# Designing an antibody Fv against a Spo0E-like protein

The target was a Spo0E-like sporulation regulatory protein from Bacillaceae, and the sequence used may represent only one domain. Its binding site was largely helical, with adjoining loops, and mixed hydrophobic side chains with basic and acidic ones.

Target sequence: MDDSLYDKMETEMVAGFYYFINEKIDQGILSNAMQSEINLIKRTAKKRGITLEELYEQGSHLVEMQRQSKVQPF

Starting Fv: VH: EVQLVQSGAEVKKPGSSVKVSCKASGGTDRNYAVSWVRQAPGQGLEWMGAIIPSVGEANYAQKFQGRVTITADESTSTAYMELSSLRSEDTAVYYCARELLATDTLAYWGQGTLVTVSS VL: NFMLTQPHSVSESPGKTVTISCTRSSGSIDDEYIQWYQQRPGSAPTTVIYEDKKRPSGVPDRFSGSIDSSSNSASLTISGLKTEDEADYYCQSYDYDNNIAVFGGGTKLTVL

Predicted structure:
Amino acid sequence: MDDSLYDKMETEMVAGFYYFINEKIDQGILSNAMQSEINLIKRTAKKRGITLEELYEQGSHLVEMQRQSKVQPF
Amino acid sequence: EVQLVQSGAEVKKPGSSVKVSCKASGGTDRNYAVSWVRQAPGQGLEWMGAIIPSVGEANYAQKFQGRVTITADESTSTAYMELSSLRSEDTAVYYCARELLATDTLAYWGQGTLVTVSS
Amino acid sequence: NFMLTQPHSVSESPGKTVTISCTRSSGSIDDEYIQWYQQRPGSAPTTVIYEDKKRPSGVPDRFSGSIDSSSNSASLTISGLKTEDEADYYCQSYDYDNNIAVFGGGTKLTVL
């Protein structure tokens, strides 16, 4: 049971990555590497008892808030 | 709201191929996959494969690897599943379903296409 | 690859509670989310549970999903059974390592 990098991140940061990568997929910028990262994030979310819908919502608030303040953590 | 409309029923001879279409209407998001799932009479659901149209790559269940080809044409919002070397046990209803990648959910299903393989 | 095993059939009376199991053959049930689909005769399946325990809009709260790590299984529980619940039920998961979906064999629910 190898931990991924996401297993070591705070949930808020994992949510931010999840939202960001899904946003890129929606824009048509998907790659096999991005799908692999999404799969790792999904495992982390399940380990923490967080649904993907909740993770996406949390990430959207983080990313949109940072864009409004013009600070980009990603 | 997304609606999936599939091509009509087909009767095929053993050894031939069938190509089923699945046309989407509504929705503009590109964050989805189109899965193909079949159901033989009186049997359960069997996942065959899927494609993410924005990437154009398909993944297949091992059972169907080499016999199934899944493609998408974004200009017509249509996905296709082609199954070759048909046998009588391929008689089934073939469904397309749109998977919402963010939630791992097959949220929208086509009406199904009956393919009958008989001599 | 793993398989998802369900009982072939279950039955129970209206107003009672039924539980349908879904056991994963290899790897951990905790690794990938579990979905549940309802299929009435002659119809395409519809989602009743996704992400282990979430209900889509319009699905009554008498449908619930749960995970039991010790038995390596998921369960769909339907309380307050109604005759309209008579259907086939399928669990489904993903194998993220191989990028494939896996369906359980299905369970026929009869409401007597």

Residues are numbered sequentially along each chain, not by an antibody convention. All structures and binding effects described here were inferred by computation, not observed in experiments. Each step made one or more swaps in the template, the best design up to that point, and was judged against it.

## Step 1: heavy-chain D104→F

Heavy-chain D104, in CDR-H3, lay against target K42 and formed a salt bridge with it. The swap to phenylalanine underperformed in silico and was dropped. No reliable binding geometry emerged, plausibly because an aromatic ring could not replace a carboxylate as the lysine's partner.

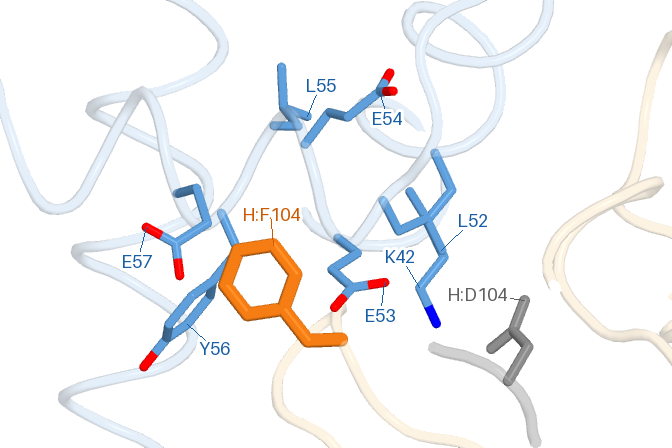
Heavy-chain D104→F near target K42, L52 and Y56, with the variant laid onto the earlier pose, the old side chain gray, the new one orange and target residues blue. Here and below, any dashes link polar atoms that lie close in one sampled model; the text goes by what most predictions agree on, which may be fewer bonds.

## Step 2: heavy-chain V55→Y

Heavy-chain V55, in CDR-H2, rested against target L30. Tyrosine left the prediction about level, so valine stayed. The larger residue kept that contact, reached target S31 and hydrogen-bonded to target N32, but the added contacts apparently brought little net benefit.

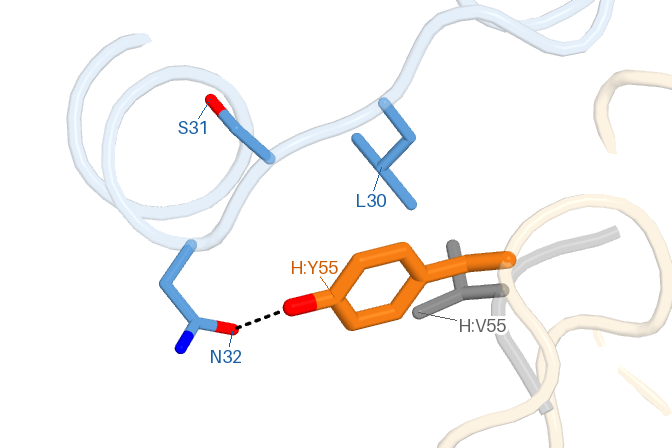
Heavy-chain V55→Y beside target L30, S31 and N32.

## Step 3: light-chain Y33→E

Light-chain Y33, in CDR-L1, leaned on target K46 and L52 and hydrogen-bonded to the target backbone at K46 and I50. Glutamate brought a predicted loss and was rejected. The variant could not be placed on the target with confidence, suggesting that this spot needed a ring's broad surface more than a charge complementary to the lysine.

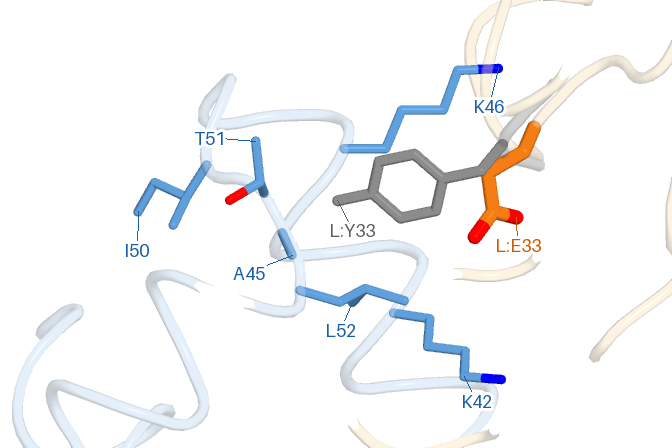
Light-chain Y33→E among target K46, I50 and L52.

## Step 4: heavy-chain E57→T

Heavy-chain E57, in CDR-H2, hydrogen-bonded to target N32. With threonine there, the design came out far ahead in the prediction and became the template.

The threonine made no lasting target contact. Elsewhere, heavy-chain R30 gained a hydrogen bond to the backbone of target D26, heavy-chain V55 met target G28, and heavy-chain T103 met target E53. Heavy-chain I52 and L101 lost their respective contacts with target L30 and K42. Removing the long, charged side chain may have let the loops settle differently.

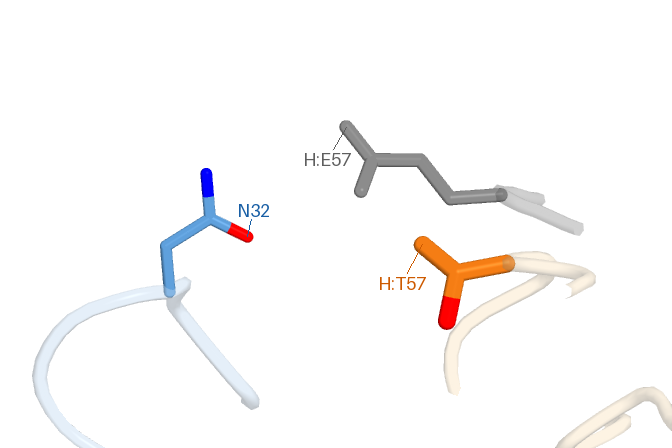
Heavy-chain E57→T with target N32.

## Step 5: light-chain E51→W

Light-chain E51, in CDR-L2, touched target T51 and L52 and hydrogen-bonded to the latter's backbone. Tryptophan came out behind in the prediction and was not kept. It retained only the packing against target L52, and heavy-chain R30 lost its hydrogen bonds to target D26. The exposed backbone probably favored an acceptor, which the tryptophan side chain could not supply.

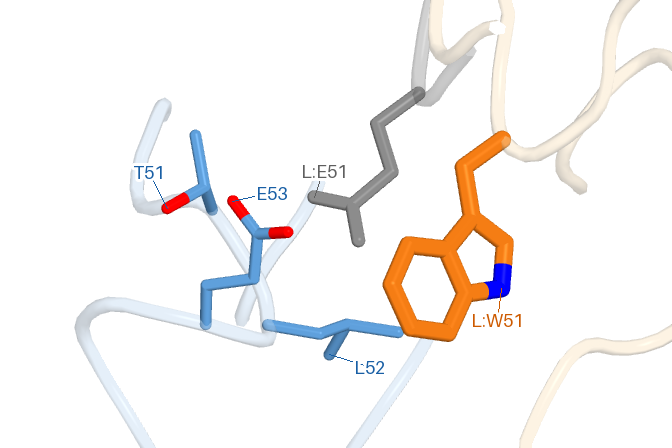
Light-chain E51→W near target T51, L52 and E53.

## Step 6: light-chain D30→R

Light-chain D30, in CDR-L1, only grazed target K46. Reversing its charge with arginine made no appreciable difference in silico, and the template stood. Arginine was equally marginal, so the position seemed too peripheral for charge to matter much.

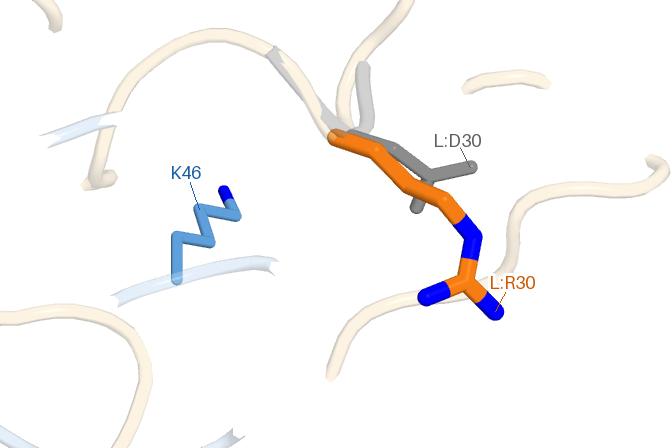
Light-chain D30→R with target K46.

## Step 7: heavy-chain S54→L

Heavy-chain S54, in CDR-H2, hydrogen-bonded to the backbone of target I25. The leucine variant underperformed in silico and was set aside. Leucine nestled against target I25, G28 and L30, and other heavy-chain contacts appeared, but heavy-chain R30 lost its hydrogen bonds to target D26. In this template, added packing apparently did not repay the loss of the serine hydroxyl.

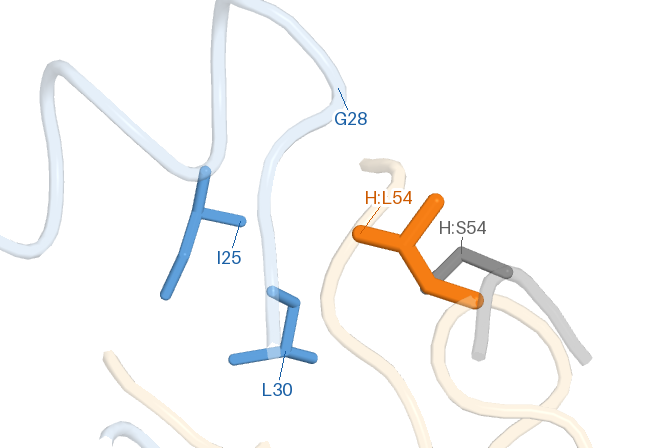
Heavy-chain S54→L near target I25, G28 and L30, with the old binder laid onto the new pose.

## Step 8: heavy-chain L100→R

Heavy-chain L100, in CDR-H3, had no consistent contact with the target. Swapping it for arginine gave a predicted gain, and the swap joined the template.

Arginine found no steady partner either. However, heavy-chain N31 traded packing against target N22 for a hydrogen bond to its backbone, and heavy-chain T103 formed a backbone-to-backbone hydrogen bond with target E53. Heavy-chain D29 no longer sat near the like-charged target D26, although the backbone of heavy-chain R30 lost its bond to that residue. The benefit was probably indirect.

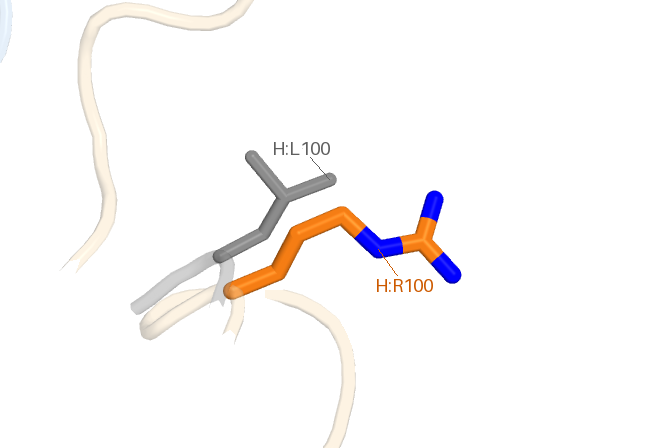
Heavy-chain L100→R, with no target residue near enough to be drawn.

## Step 9: light-chain D31→L/Y96→T/D97→R

Light-chain D31, in CDR-L1, skimmed target R43 and K46. In CDR-L3, light-chain Y96 lay against target N39 and K42, its backbone hydrogen-bonded to the former, while light-chain D97 formed a salt bridge with target R43. Together the swaps produced a large predicted loss and were discarded.

Leucine touched target R43, and threonine touched target N39 and R43 without the hydrogen bond. The new arginine put a positive charge beside target R43. Turning attraction into repulsion was a likely cause, though no swap was tested alone.

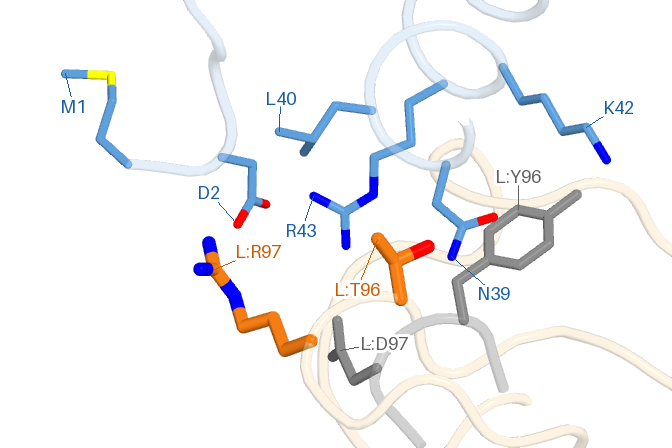
Light-chain Y96→T/D97→R near target N39, K42 and R43.

## Step 10: heavy-chain T103→S / light-chain E32→D/Y33→F

Heavy-chain T103, in CDR-H3, shared a backbone hydrogen bond with target E53 and touched target Y56. Light-chain E32 paired with target R43 and bonded through its backbone to target K46, while light-chain Y33 by now simply rested on target K46 and L52. The combination came out behind in the prediction, leaving the template unchanged.

Both light-chain replacements preserved their contacts, whereas serine only brushed target Y18 and L52, and other heavy-chain contacts shifted around target N22. This pointed to the heavy-chain swap without isolating it.

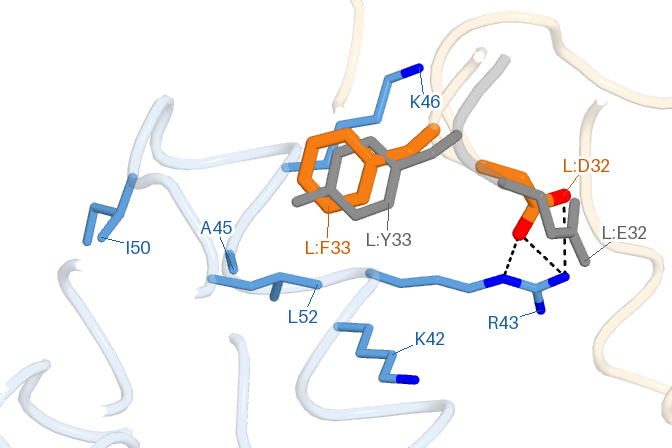
Light-chain E32→D/Y33→F near target R43, K46 and L52.

## Step 11: heavy-chain S54→I

Heavy-chain S54 still hydrogen-bonded to the backbone of target I25. A predicted loss followed the swap to isoleucine, so serine remained. Isoleucine touched target I25 without that bond, and hydrogen bonds from heavy-chain N31 to the target N22 backbone and from light-chain Y96 to target N39 also disappeared. As with leucine, hydrophobic contact alone seemed a poor exchange.

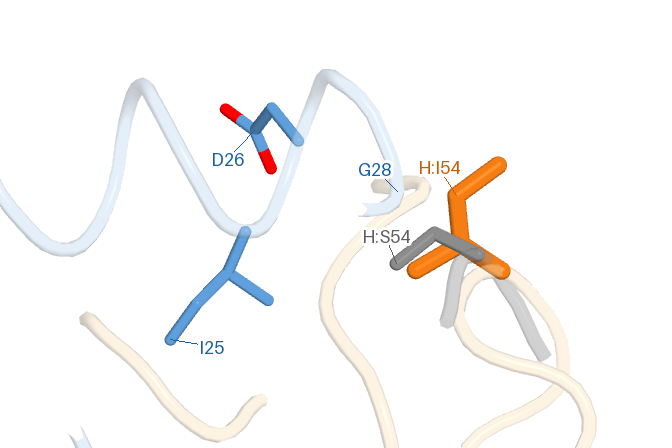
Heavy-chain S54→I beside target I25, D26 and G28.

## Step 12: heavy-chain S54→I/L101→K / light-chain Y33→F

Heavy-chain S54 bonded to the target I25 backbone, the backbone of heavy-chain L101 in CDR-H3 bonded to target Y18, and light-chain Y33 lay against target K46 and L52. The variant with all three swaps outperformed the template in silico and replaced it.

Lysine formed a salt bridge with target D26 and lay along target Y56, hydrogen-bonding to it. Isoleucine met target G28, and phenylalanine added target A45 to the ring's contacts. Heavy-chain D104 regained its salt bridge with target K42, heavy-chain A102 moved its packing from target N22 to Y18, and heavy-chain T103 lost its hold on target E53 and Y56.

Since the isoleucine swap alone had underperformed, one or both companions evidently made the difference. Lysine's new partners made it an attractive explanation, but its contribution was never isolated.

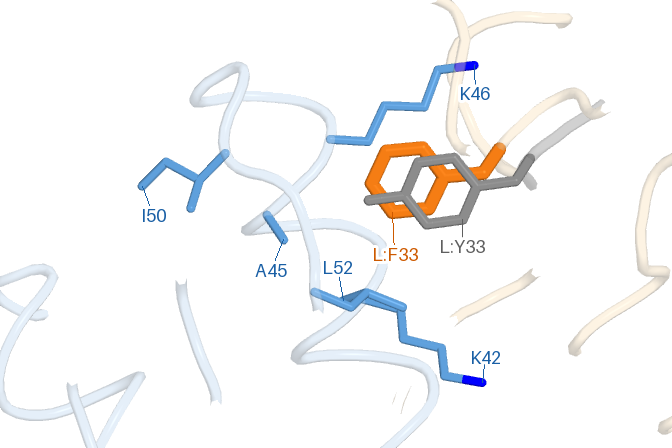
Light-chain Y33→F among target A45, K46 and L52.

## Step 13: heavy-chain N31→W

Heavy-chain N31, in CDR-H1, hydrogen-bonded to the side chain and backbone of target N22 and touched target I25 and D26. Tryptophan roughly tied in the prediction and was not adopted. It kept the packing and hydrogen-bonded to target D26 instead, while light-chain N99 reached target Q35. The new interactions seemingly offset those lost.

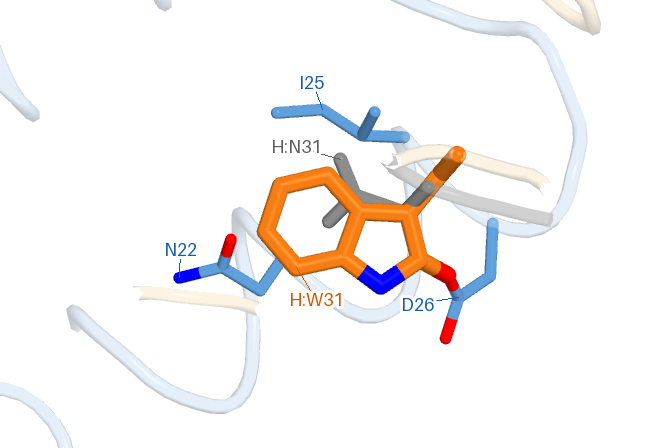
Heavy-chain N31→W near target N22, I25 and D26.

## Step 14: light-chain D31→Y

Light-chain D31 now touched target M1. With tyrosine in its place the prediction hardly moved, and aspartate was retained. The ring reached target M1, R43 and K47, but this extra surface may only have compensated for removing a negative charge near basic residues.

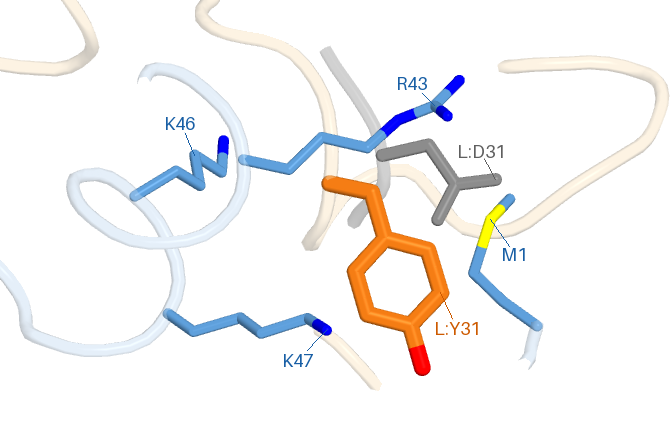
Light-chain D31→Y with target M1, R43, K46 and K47.

## Step 15: heavy-chain T103→G / light-chain I29→N/D30→K

Heavy-chain T103 made only glancing contact with target Y18, L52 and E53. In CDR-L1, the backbone of light-chain I29 hydrogen-bonded to target K46, which light-chain D30 grazed. This set came out far behind in the prediction and was dropped.

Contacts at the swapped positions changed little. Light-chain F33 lost target A45 and light-chain Y50 lost its hydrogen bond to target E53, while heavy-chain R100 gained a salt bridge to that glutamate and light-chain D31 met target R43. These changes did not explain the size of the loss, though altered loop flexibility or shape might have contributed.

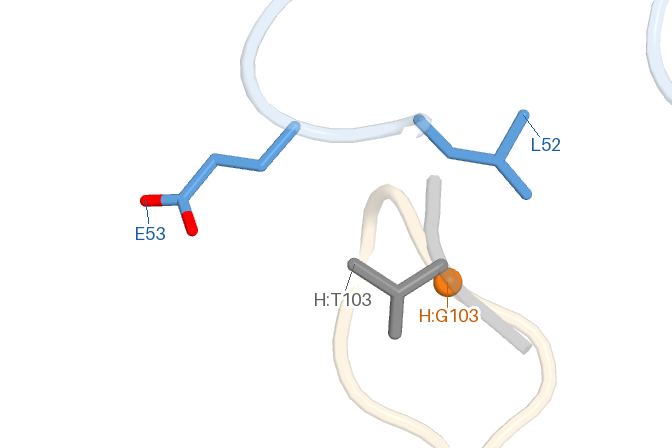
Heavy-chain T103→G near target L52 and E53.

## Step 16: heavy-chain T103→M

Heavy-chain T103, still at the fringe of target Y18, L52 and E53, was swapped for methionine. The result was about even in silico, so threonine stayed. Methionine settled against target E53, but a nonpolar chain beside an acidic residue presumably offered little.

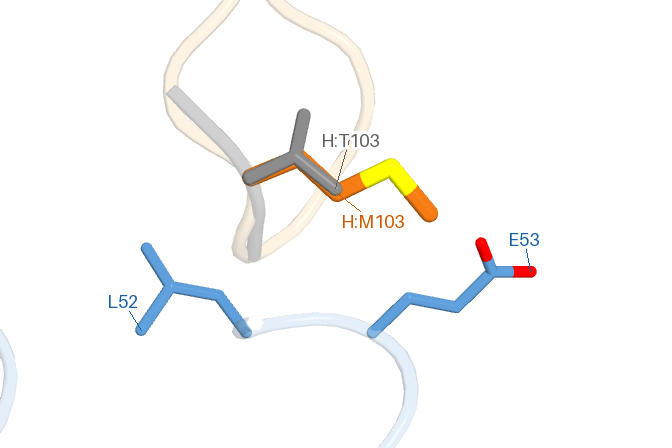
Heavy-chain T103→M near target L52 and E53.

## Step 17: light-chain N99→S

Light-chain N99, in CDR-L3, hydrogen-bonded to target N39. Serine brought neither a clear predicted gain nor a loss, and the template was kept. The shorter residue had no persistent target contact. Meanwhile, heavy-chain R30 engaged target D26, heavy-chain D29 came close to that same acid, and heavy-chain V55 left target G28. The asparagine's hydrogen bond appeared dispensable.

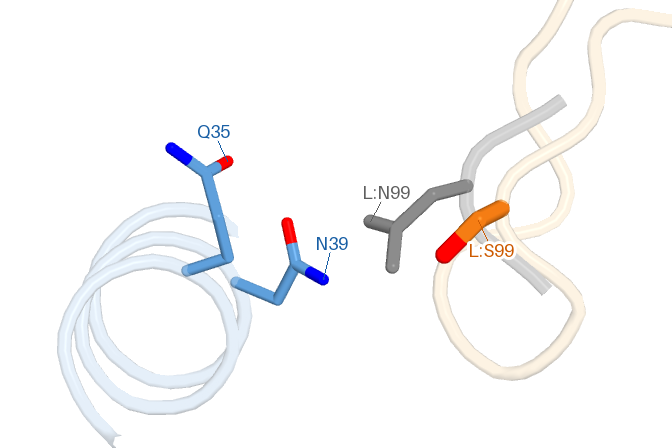
Light-chain N99→S with target Q35 and N39.

## The resulting design

The best design was the template from step 12, carrying heavy-chain S54→I/E57→T/L100→R/L101→K and light-chain Y33→F. It far outperformed the starting Fv in silico, and its interface was predicted with confidence.

Final Fv: VH: EVQLVQSGAEVKKPGSSVKVSCKASGGTDRNYAVSWVRQAPGQGLEWMGAIIPIVGTANYAQKFQGRVTITADESTSTAYMELSSLRSEDTAVYYCARERKATDTLAYWGQGTLVTVSS VL: NFMLTQPHSVSESPGKTVTISCTRSSGSIDDEFIQWYQQRPGSAPTTVIYEDKKRPSGVPDRFSGSIDSSSNSASLTISGLKTEDEADYYCQSYDYDNNIAVFGGGTKLTVL

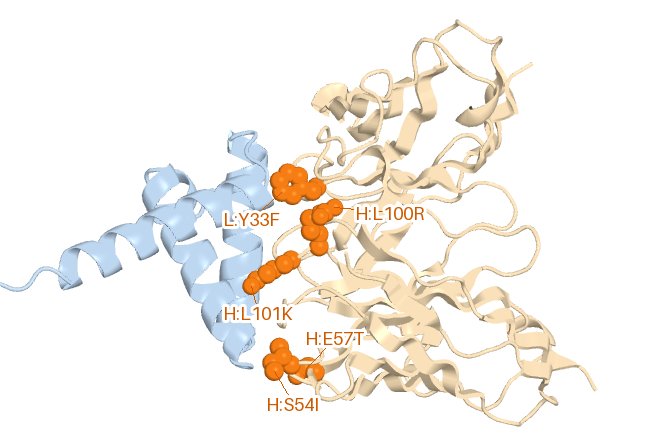
The whole final complex, with the target pale blue, the binder pale orange and side chains that differ from the start as orange spheres.

## What this target wanted from a binder

The predictions favored acidic side chains facing the target's basic helix: heavy-chain D104 at target K42, light-chain E32 and D97 at target R43, and light-chain D52 at target K46. They also favored an aromatic ring at light-chain position 33, against target K46 and L52, and a hydrogen-bond acceptor at light-chain position 51 for the target L52 backbone. Light-chain Y96 covered target N39, K42 and R43, and the framework residue light-chain Y50 hydrogen-bonded to target E53.

In the preferred heavy chain, N31 bonded to target N22, K101 reached target D26 and Y56, and the hydrophobic I54 and V55 covered the target loop around G28 and L30. Threonine at heavy-chain position 57 and arginine at 100 were favored without steady contacts of their own.

The predictions disfavored replacing well-paired acids with bulky aromatics, exchanging the light-chain position 33 ring for an acid, and a combination that set arginine against target R43. A hydrophobic residue at heavy-chain position 54 came out ahead only alongside other swaps. Larger side chains that merely added contacts generally left predicted binding where it had been.